# Substitutions in a nanobody designed against a DUF721 protein

The starting design was a 121-residue nanobody set against a largely helical surface of a DUF721 domain-containing protein from Hydrogenophaga sp. All structures and effects on binding were computed, and none was measured. Numbering is sequential along each chain and follows no antibody scheme.

Target: MAVPRTPGCFSLQEAVGAAPALAQLRERADASRRCLELVRPMLPPGLRQQVLAGPIGDGEWCLLVSHAAAAAKLRQLVPAMCDALHANGAQVSAIRIKVQTVGR

Starting design: QVQLVESGGGLVQAGGSLRLSCAASGFTSKYVVDHWYRQAPGKEREWVAAIDSEDGVTHYADSVKGRFTISRDNAKNTVYLQMNSLKPEDTAVYYCNVFVEVDPDDDEEYWGQGTQVTVSS

In silico complex, binder last:
Amino acid sequence: MAVPRTPGCFSLQEAVGAAPALAQLRERADASRRCLELVRPMLPPGLRQQVLAGPIGDGEWCLLVSHAAAAAKLRQLVPAMCDALHANGAQVSAIRIKVQTVGR
Amino acid sequence: QVQLVESGGGLVQAGGSLRLSCAASGFTSKYVVDHWYRQAPGKEREWVAAIDSEDGVTHYADSVKGRFTISRDNAKNTVYLQMNSLKPEDTAVYYCNVFVEVDPDDDEEYWGQGTQVTVSS
């Protein structure tokens, strides 16, 4: 009979379920939002409302924009954004700029 | 026409201080974002610091954090870079870069001519 190894113990399988996956997804979304808010003041003023926080993971952060022209401007700022994120303790080594059509 | 005039560069001993200025003229928008960049001989241009003209939020590259301070006098349309505890590796041409909002969805970008900073050991 599989008795708990100590009184009050339970298996790690019972503690691991869908909640850790949902928690990790929420944590990544929060981290992406924090990265965007950190860099937003560095962006050209007219560009700030054209960007959205995208996926983050494995040291890569995706920044979404609505137009190709905005993406081109943002790509020129990627080194500065990376440096600012690094200086503030974010674990981001690369930023990818993706154009995303409105309404998604 | 918009003009950016940088000043304050020069030769200084390690451990010394310099204050760079970038005076802007020729635009009427009050919403700008200022950056300082630098380029050492044989190296790529490197971002140094940024400031938002509206809320005054500042950012610094890790290599200068704690030693350099960016600030802005909105009445004079002038951004400053106070450089303290200077090191030989800070030797570079320093450039100011300004984004000026011209429409809610558009900005214009301007660069200064650069000012030389040389830090001797």
């Amino acid at each position: 009979m599989a008795v708990p190894r100590t009184p009050g113990c339970f298996s790690l399988q019972e503690a691991v379920g869908a909640a850790p996956a949902l928690a990790q997804l929420r944590e990544r979304a929060d981290a992406s939002r924090r990265c965007l808010e950190l860099v937003r003041p560095m962006l050209p003023p007219g560009l700030r409302q054209q960007v959205l926080a995208g996926p983050i993971g494995d040291g890569e952060w995706c920044l979404l924009v609505s137009h190709a022209a905005a993406a081109a401007k943002l790509r020129q700022l990627v080194p500065a954004m990376c440096d600012a994120l690094h200086a503030n303790g974010a674990q981001v080594s690369a930023i990818r700029i993706k154009v995303q059509t409105v309404g998604r | 026409q918009v003009q950016l005039v940088e000043s304050g560069g020069g030769l200084v001993q390690a451990g010394g201080s310099l204050r760079l200025s970038c005076a802007a003229s020729g635009f009427t928008s009050k919403y700008v974002v200022d950056h300082w960049y630098r380029q050492a001989p044989g190296k790529e241009r490197e971002w140094v610091a940024a400031i938002d003209s509206e809320d005054g939020v500042t950012h610094y590259a890790d290599s200068v954090k704690g030693r350099f301070t960016i600030s802005r006098d909105n009445a004079k349309n002038t951004v400053y870079l106070q450089m303290n505890s200077l090191k030989p590796e800070d030797t570079a041409v320093y450039y100011c870069n300004v984004f000026v909002e011209v429409d809610p969805d558009d900005d214009e970008e301007y660069w200064g001519q650069g000012t030389q900073v040389t830090v001797s050991s």

The binder's three loops converged on target Pro41 to Gly46: CDR1 lay against Met42 and Pro45, CDR2 against Leu38, Pro41 and Met42, and CDR3 against Pro44 to Gly46 and Leu77. Its framework met the target helix carrying Ala80 to Ala87. Salt bridges joined binder Asp52 to target Arg48 and binder Asp106 to target Lys73. This design served as the first lead.

(1) Tyr31 and Asp52 were both changed to Trp, and Phe99 and Pro104 to Leu. On the target, Tyr31 had touched Pro45, Asp52 Pro41 and Arg48, and Phe99 Pro44 and Leu77, while Pro104 had grazed Gly46. The variant was predicted to be a much weaker binder than the current lead. It could not be placed reliably, and although Trp52 gave up the charge that paired with Arg48, no single substitution could be blamed.

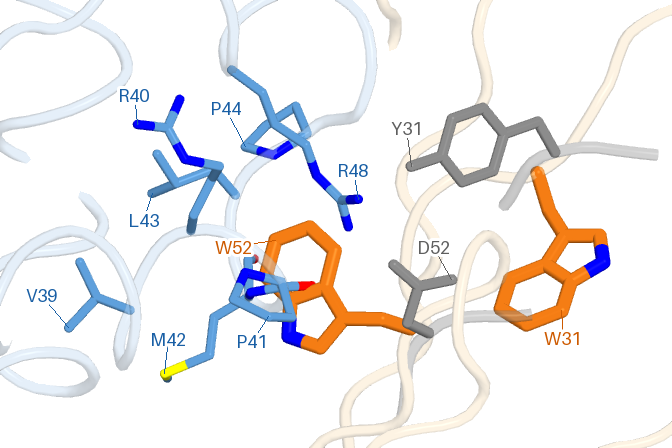
Asp52 to Trp and Tyr31 to Trp, overlaid on the lead's pose near target Pro41, Pro44 and Arg48, with old side chains gray, new ones orange and target residues blue. In every panel, a dashed line is a polar contact in that particular model; the text follows the consensus of the predictions, so the two can differ.

(2) Tyr31 to Ser replaced the CDR1 ring resting on target Pro45. Predicted affinity was severely compromised. No dependable pose emerged, and serine may have been too short to cover the proline.

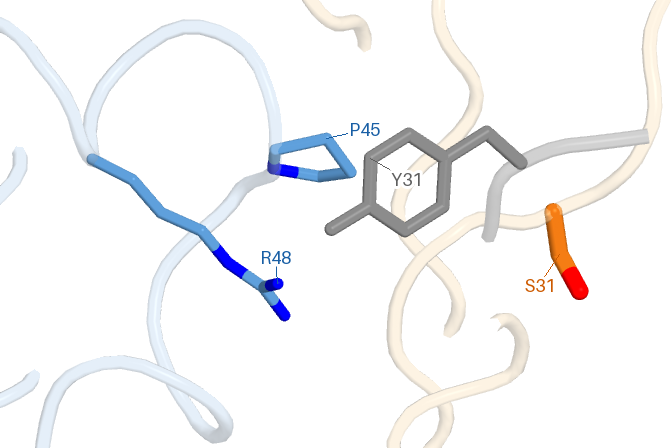
Tyr31 to Ser, overlaid on the lead's pose beside target Pro45 and Arg48.

(3) Asp105 to Gly removed a CDR3 side chain that only brushed target Gly46 and Gln50. The prediction was an improvement over the current lead, and the substitution was carried forward. Gly105 made the same marginal contacts, but binder Asp107 gained a hydrogen bond to the target's Leu47 backbone, while Asp106 lost its salt bridge. Glycine may have let this acidic loop settle differently.

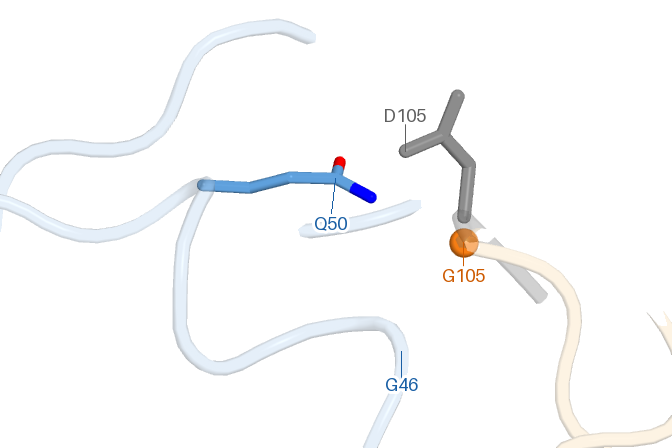
Asp105 to Gly beside target Gly46 and Gln50.

(4) Phe99 to Ile altered the CDR3 residue lying against target Pro44 and Leu77. This variant was expected to bind far more weakly. Its placement was uncertain, and a short, branched side chain probably could not span the two residues as a flat ring did.

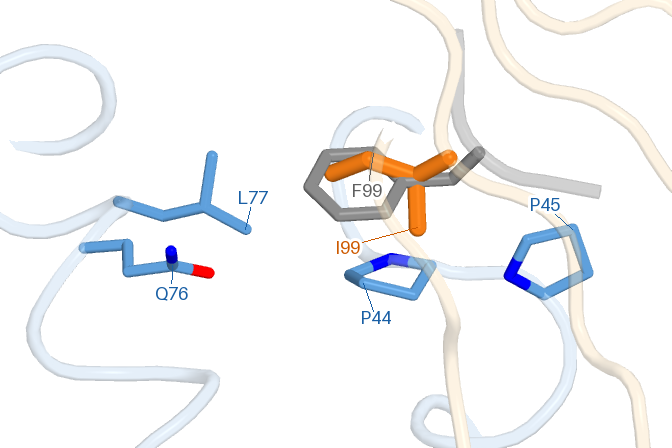
Phe99 to Ile, overlaid on the lead's pose near target Pro44 and Leu77.

(5) Tyr31 to Gly, Phe99 to Arg, Glu101 to Gln and Gly105 to Pro were combined. The old residues had met target Pro44 to Gly46 and Leu77, with Gly105 just reaching Gln50. Computed affinity fell sharply. The binder took a different pose, with the Gly31 backbone hydrogen-bonded to target Lys73 and Gln76, Arg99 against Gln76, and Gln101 against Ala72. These contacts apparently did not make up for those lost around the prolines.

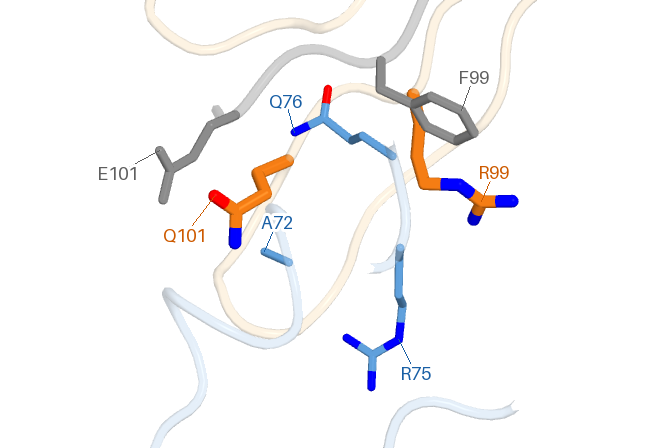
Phe99 to Arg and Glu101 to Gln near target Ala72, Arg75 and Gln76, with the previous binder overlaid on the variant's pose.

(6) Asp107 to Tyr replaced a residue that lay along target Pro44 to Gly46 and hydrogen-bonded to the Gly46 and Leu47 backbone. The prediction showed a steep decline from the current lead, with no trustworthy pose. A compact carboxylate suits the exposed backbone amides at the start of a helix, and tyrosine probably could not reproduce that fit.

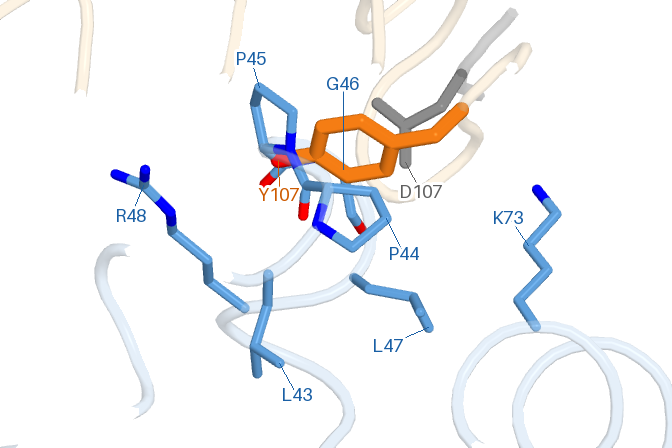
Asp107 to Tyr, overlaid on the lead's pose along target Pro44 to Leu47.

(7) Val33 to Ser and Glu54 to Trp accompanied Leu at both Gly105 and Asp107. Val33 had contacted target Met42 and Pro45, and Asp107 the stretch from Pro44 to Leu47; the other two were peripheral. The variant was modelled as a much poorer binder and had no well-defined position. Losing the Asp107 hydrogen bonds or the nonpolar Val33 contact could each have contributed.

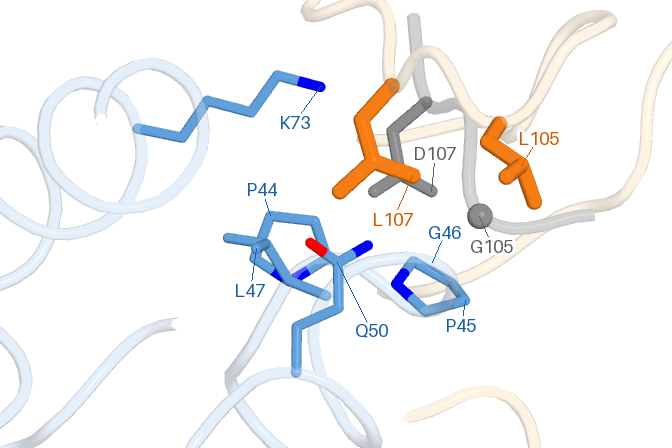
Asp107 to Leu and Gly105 to Leu, overlaid on the lead's pose near target Gly46, Leu47 and Gln50.

(8) Val57 to Ile lengthened the CDR2 side chain touching target Pro41. Predicted affinity was essentially unaltered, and the current lead was retained. Ile57 met the same proline, so its extra carbon appeared to add little.

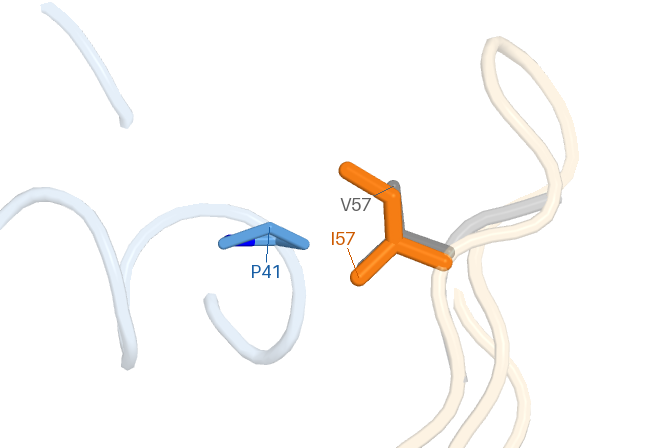
Val57 to Ile beside target Pro41.

(9) The substitutions were Tyr31 to Leu, Asp52 to Glu, Asp106 to Ser and Glu109 to His. Tyr31 had covered target Pro45 and Asp52 had paired with Arg48, while Asp106 and Glu109 skimmed Gly46 and Gln76, respectively. A large decline in binding was predicted, and the pose was unresolved. Keeping a negative charge at position 52 was thus insufficient in this combination.

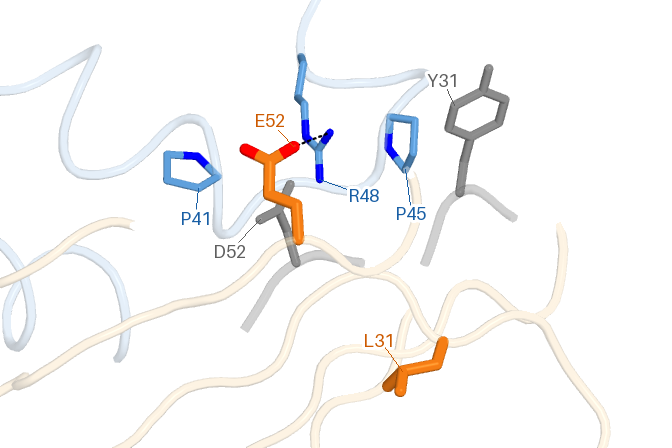
Asp52 to Glu and Tyr31 to Leu near target Pro41, Pro45 and Arg48.

(10) Val33 to Ile, His35 to Phe, Asp52 to Ile and Asp107 to Gly were made together. Val33 and His35 had flanked target Met42, with His35 hydrogen-bonded to its backbone; Asp52 had engaged Arg48, and Asp107 the Gly46 and Leu47 backbone. The variant was predicted to bind much less well. No reliable complex was obtained, plausibly because several polar anchors disappeared at once.

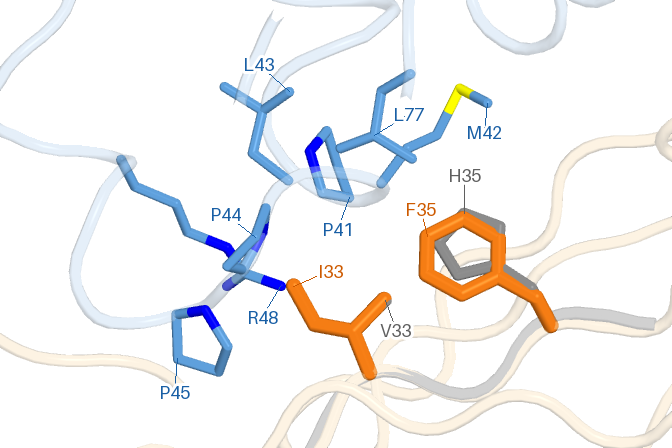
Val33 to Ile and His35 to Phe, overlaid on the lead's pose near target Met42 and Pro45.

(11) Tyr31 to Asn, Glu54 to Gln, Val57 to Ile and Val100 to Ile were combined. Tyr31 had touched target Pro45, Val57 Pro41, and Glu54 marginally Arg48; Val100 had no stable partner. Predicted affinity improved, and all four were carried forward. Their contacts were unchanged, so position 31 evidently did not require a ring. Elsewhere, binder Glu109 now formed a salt bridge with target Lys73, which Phe99 also reached. This may have helped, but the gain could not be assigned to any one substitution.

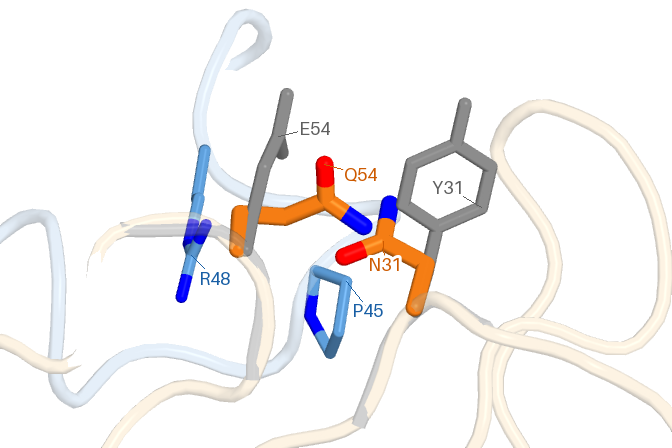
Tyr31 to Asn and Glu54 to Gln beside target Pro45 and Arg48.

(12) Ile57 to Phe, Phe99 to Arg, Glu101 to Val and Gly105 to Ser came next. On the target, Ile57 had met Pro41, Phe99 Pro44, Lys73 and Leu77, and Glu101 Pro45 and Gly46; Gly105 was peripheral. Computed binding dropped far below that of the current lead, and the placement was doubtful. One possible contributor was the charge of Arg99, poorly suited to a nonpolar patch beside a lysine.

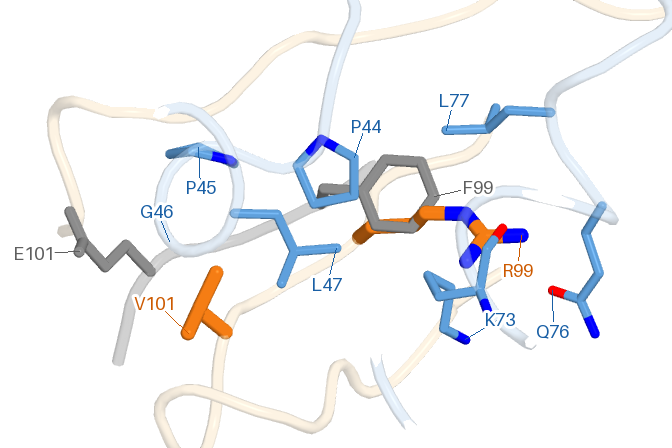
Phe99 to Arg and Glu101 to Val, overlaid on the lead's pose near target Pro44, Pro45, Lys73 and Leu77.

(13) Asn31 to Ala, His35 to Ile, Ile57 to Trp and Glu109 to His replaced residues contacting target Pro45, Met42, Pro41 and Lys73, respectively. The result was a far weaker predicted binder with no settled pose. The His35 hydrogen bond and Glu109 salt bridge were both forfeited, and Trp57 may have been too bulky, but these effects were not separable.

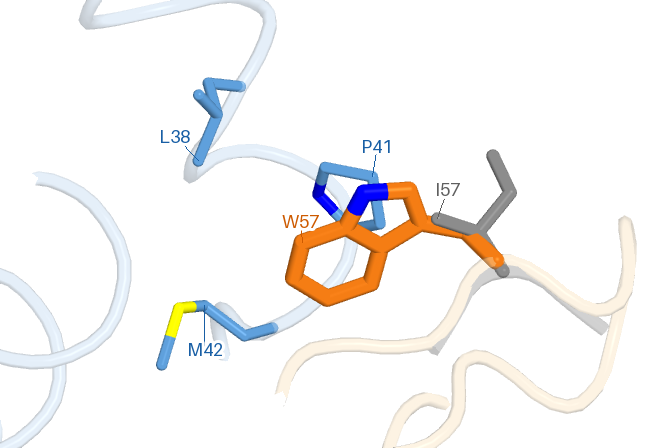
Ile57 to Trp, overlaid on the lead's pose near target Leu38, Pro41 and Met42.

(14) Asp107 to Val changed the residue lying on target Pro44 and Pro45 and hydrogen-bonded to the Gly46 backbone. Expected affinity was heavily compromised, and no credible pose was found. Valine is close to aspartate in size, which suggested that the hydrogen bond mattered beyond simply filling the space.

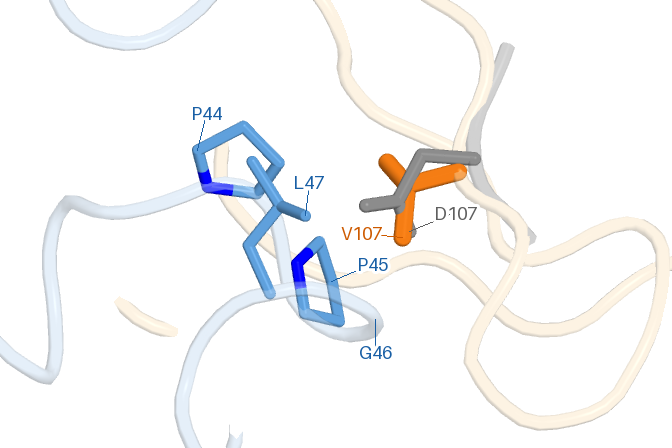
Asp107 to Val, overlaid on the lead's pose along target Pro44 to Leu47.

(15) Glu109 to Val removed the CDR3 carboxylate paired with target Lys73. The prediction was a decline from the current lead, though not a drastic one. Val109 made no persistent contact, consistent with a salt bridge that helped binding without being essential to the pose.

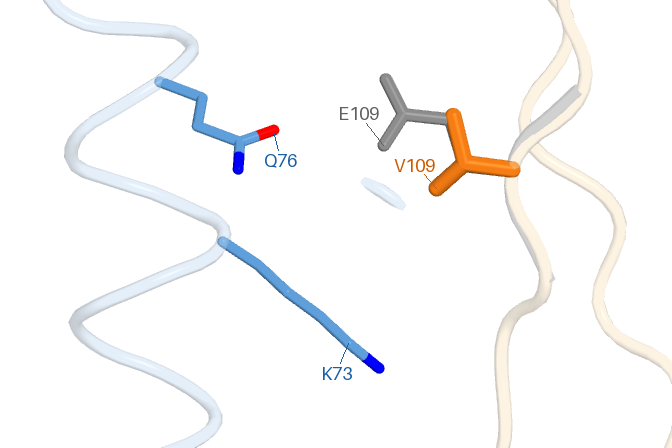
Glu109 to Val near target Lys73 and Gln76.

(16) Phe99 to Tyr added a hydroxyl to the ring contacting target Pro44, Lys73 and Leu77. The variant was predicted to be about as effective a binder as the current lead and was not adopted. Tyr99 kept Pro44 and Leu77 but not Lys73, suggesting that the aromatic ring supplied what this position needed.

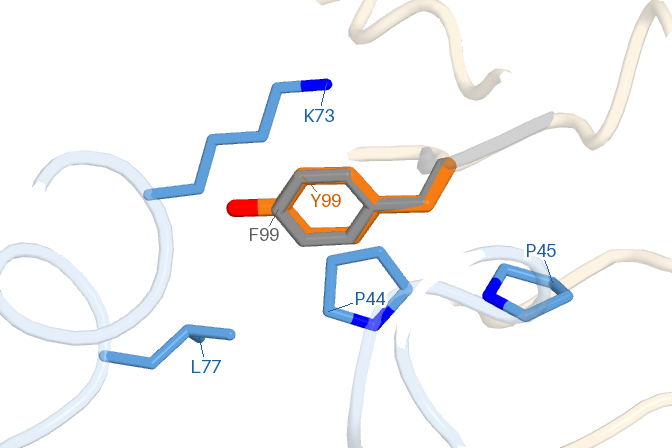
Phe99 to Tyr among target Pro44, Lys73 and Leu77.

(17) Glu101 to Ile replaced a CDR3 side chain lying across target Pro45 and Gly46. Predicted affinity was greatly reduced, and the binder could not be positioned with confidence. Glu101 had made no salt bridge or hydrogen bond to the target, so the contacts did not explain the size of the loss. A branched, nonpolar residue may have disturbed the loop.

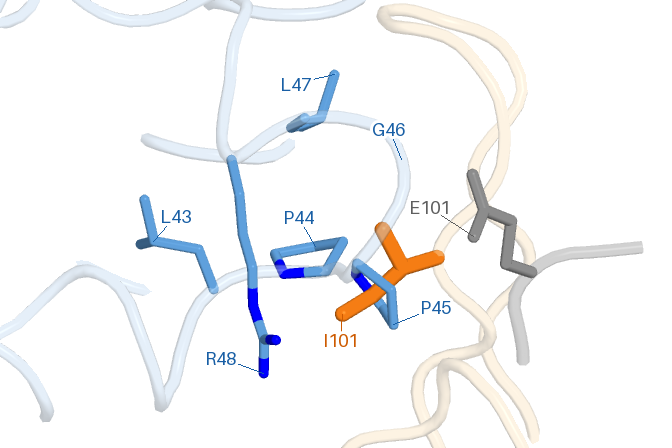
Glu101 to Ile, overlaid on the lead's pose near target Pro45 and Gly46.

The best design overall was variant 11, which carried Tyr31 to Asn, Glu54 to Gln, Val57 to Ile, Val100 to Ile and Asp105 to Gly. It was predicted to bind far better than the starting design, with a confidently modelled interface.

Final design: QVQLVESGGGLVQAGGSLRLSCAASGFTSKNVVDHWYRQAPGKEREWVAAIDSQDGITHYADSVKGRFTISRDNAKNTVYLQMNSLKPEDTAVYYCNVFIEVDPGDDEEYWGQGTQVTVSS

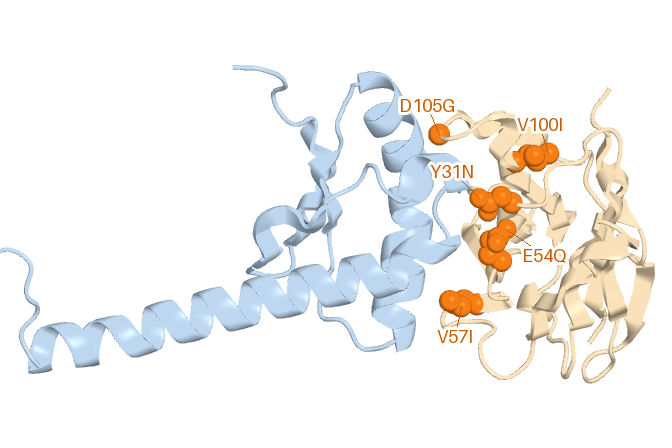
The final complex, with the target pale blue, the binder pale orange and side chains differing from the start shown as orange spheres.

The predictions favored a binder that covered the target's Pro41 to Pro45 segment and hydrogen-bonded to its nearby backbone. Single substitutions pointed to an aromatic ring at binder position 99, aspartate at 107 and glutamate at 101, with a further benefit from Glu109 opposite target Lys73. Position 57 accepted valine or isoleucine, glycine was preferred to aspartate at 105, and position 31 accommodated tyrosine or, in combination, asparagine. Binder Val33, His35 and Asp52 held target Met42 and Arg48 but were changed only in groups, while the Trp47 and His59 contacts went untested. The predictions argued against serine at 31, isoleucine at 99 or 101, and trading the carboxylates at 107 and 109 for hydrophobic side chains.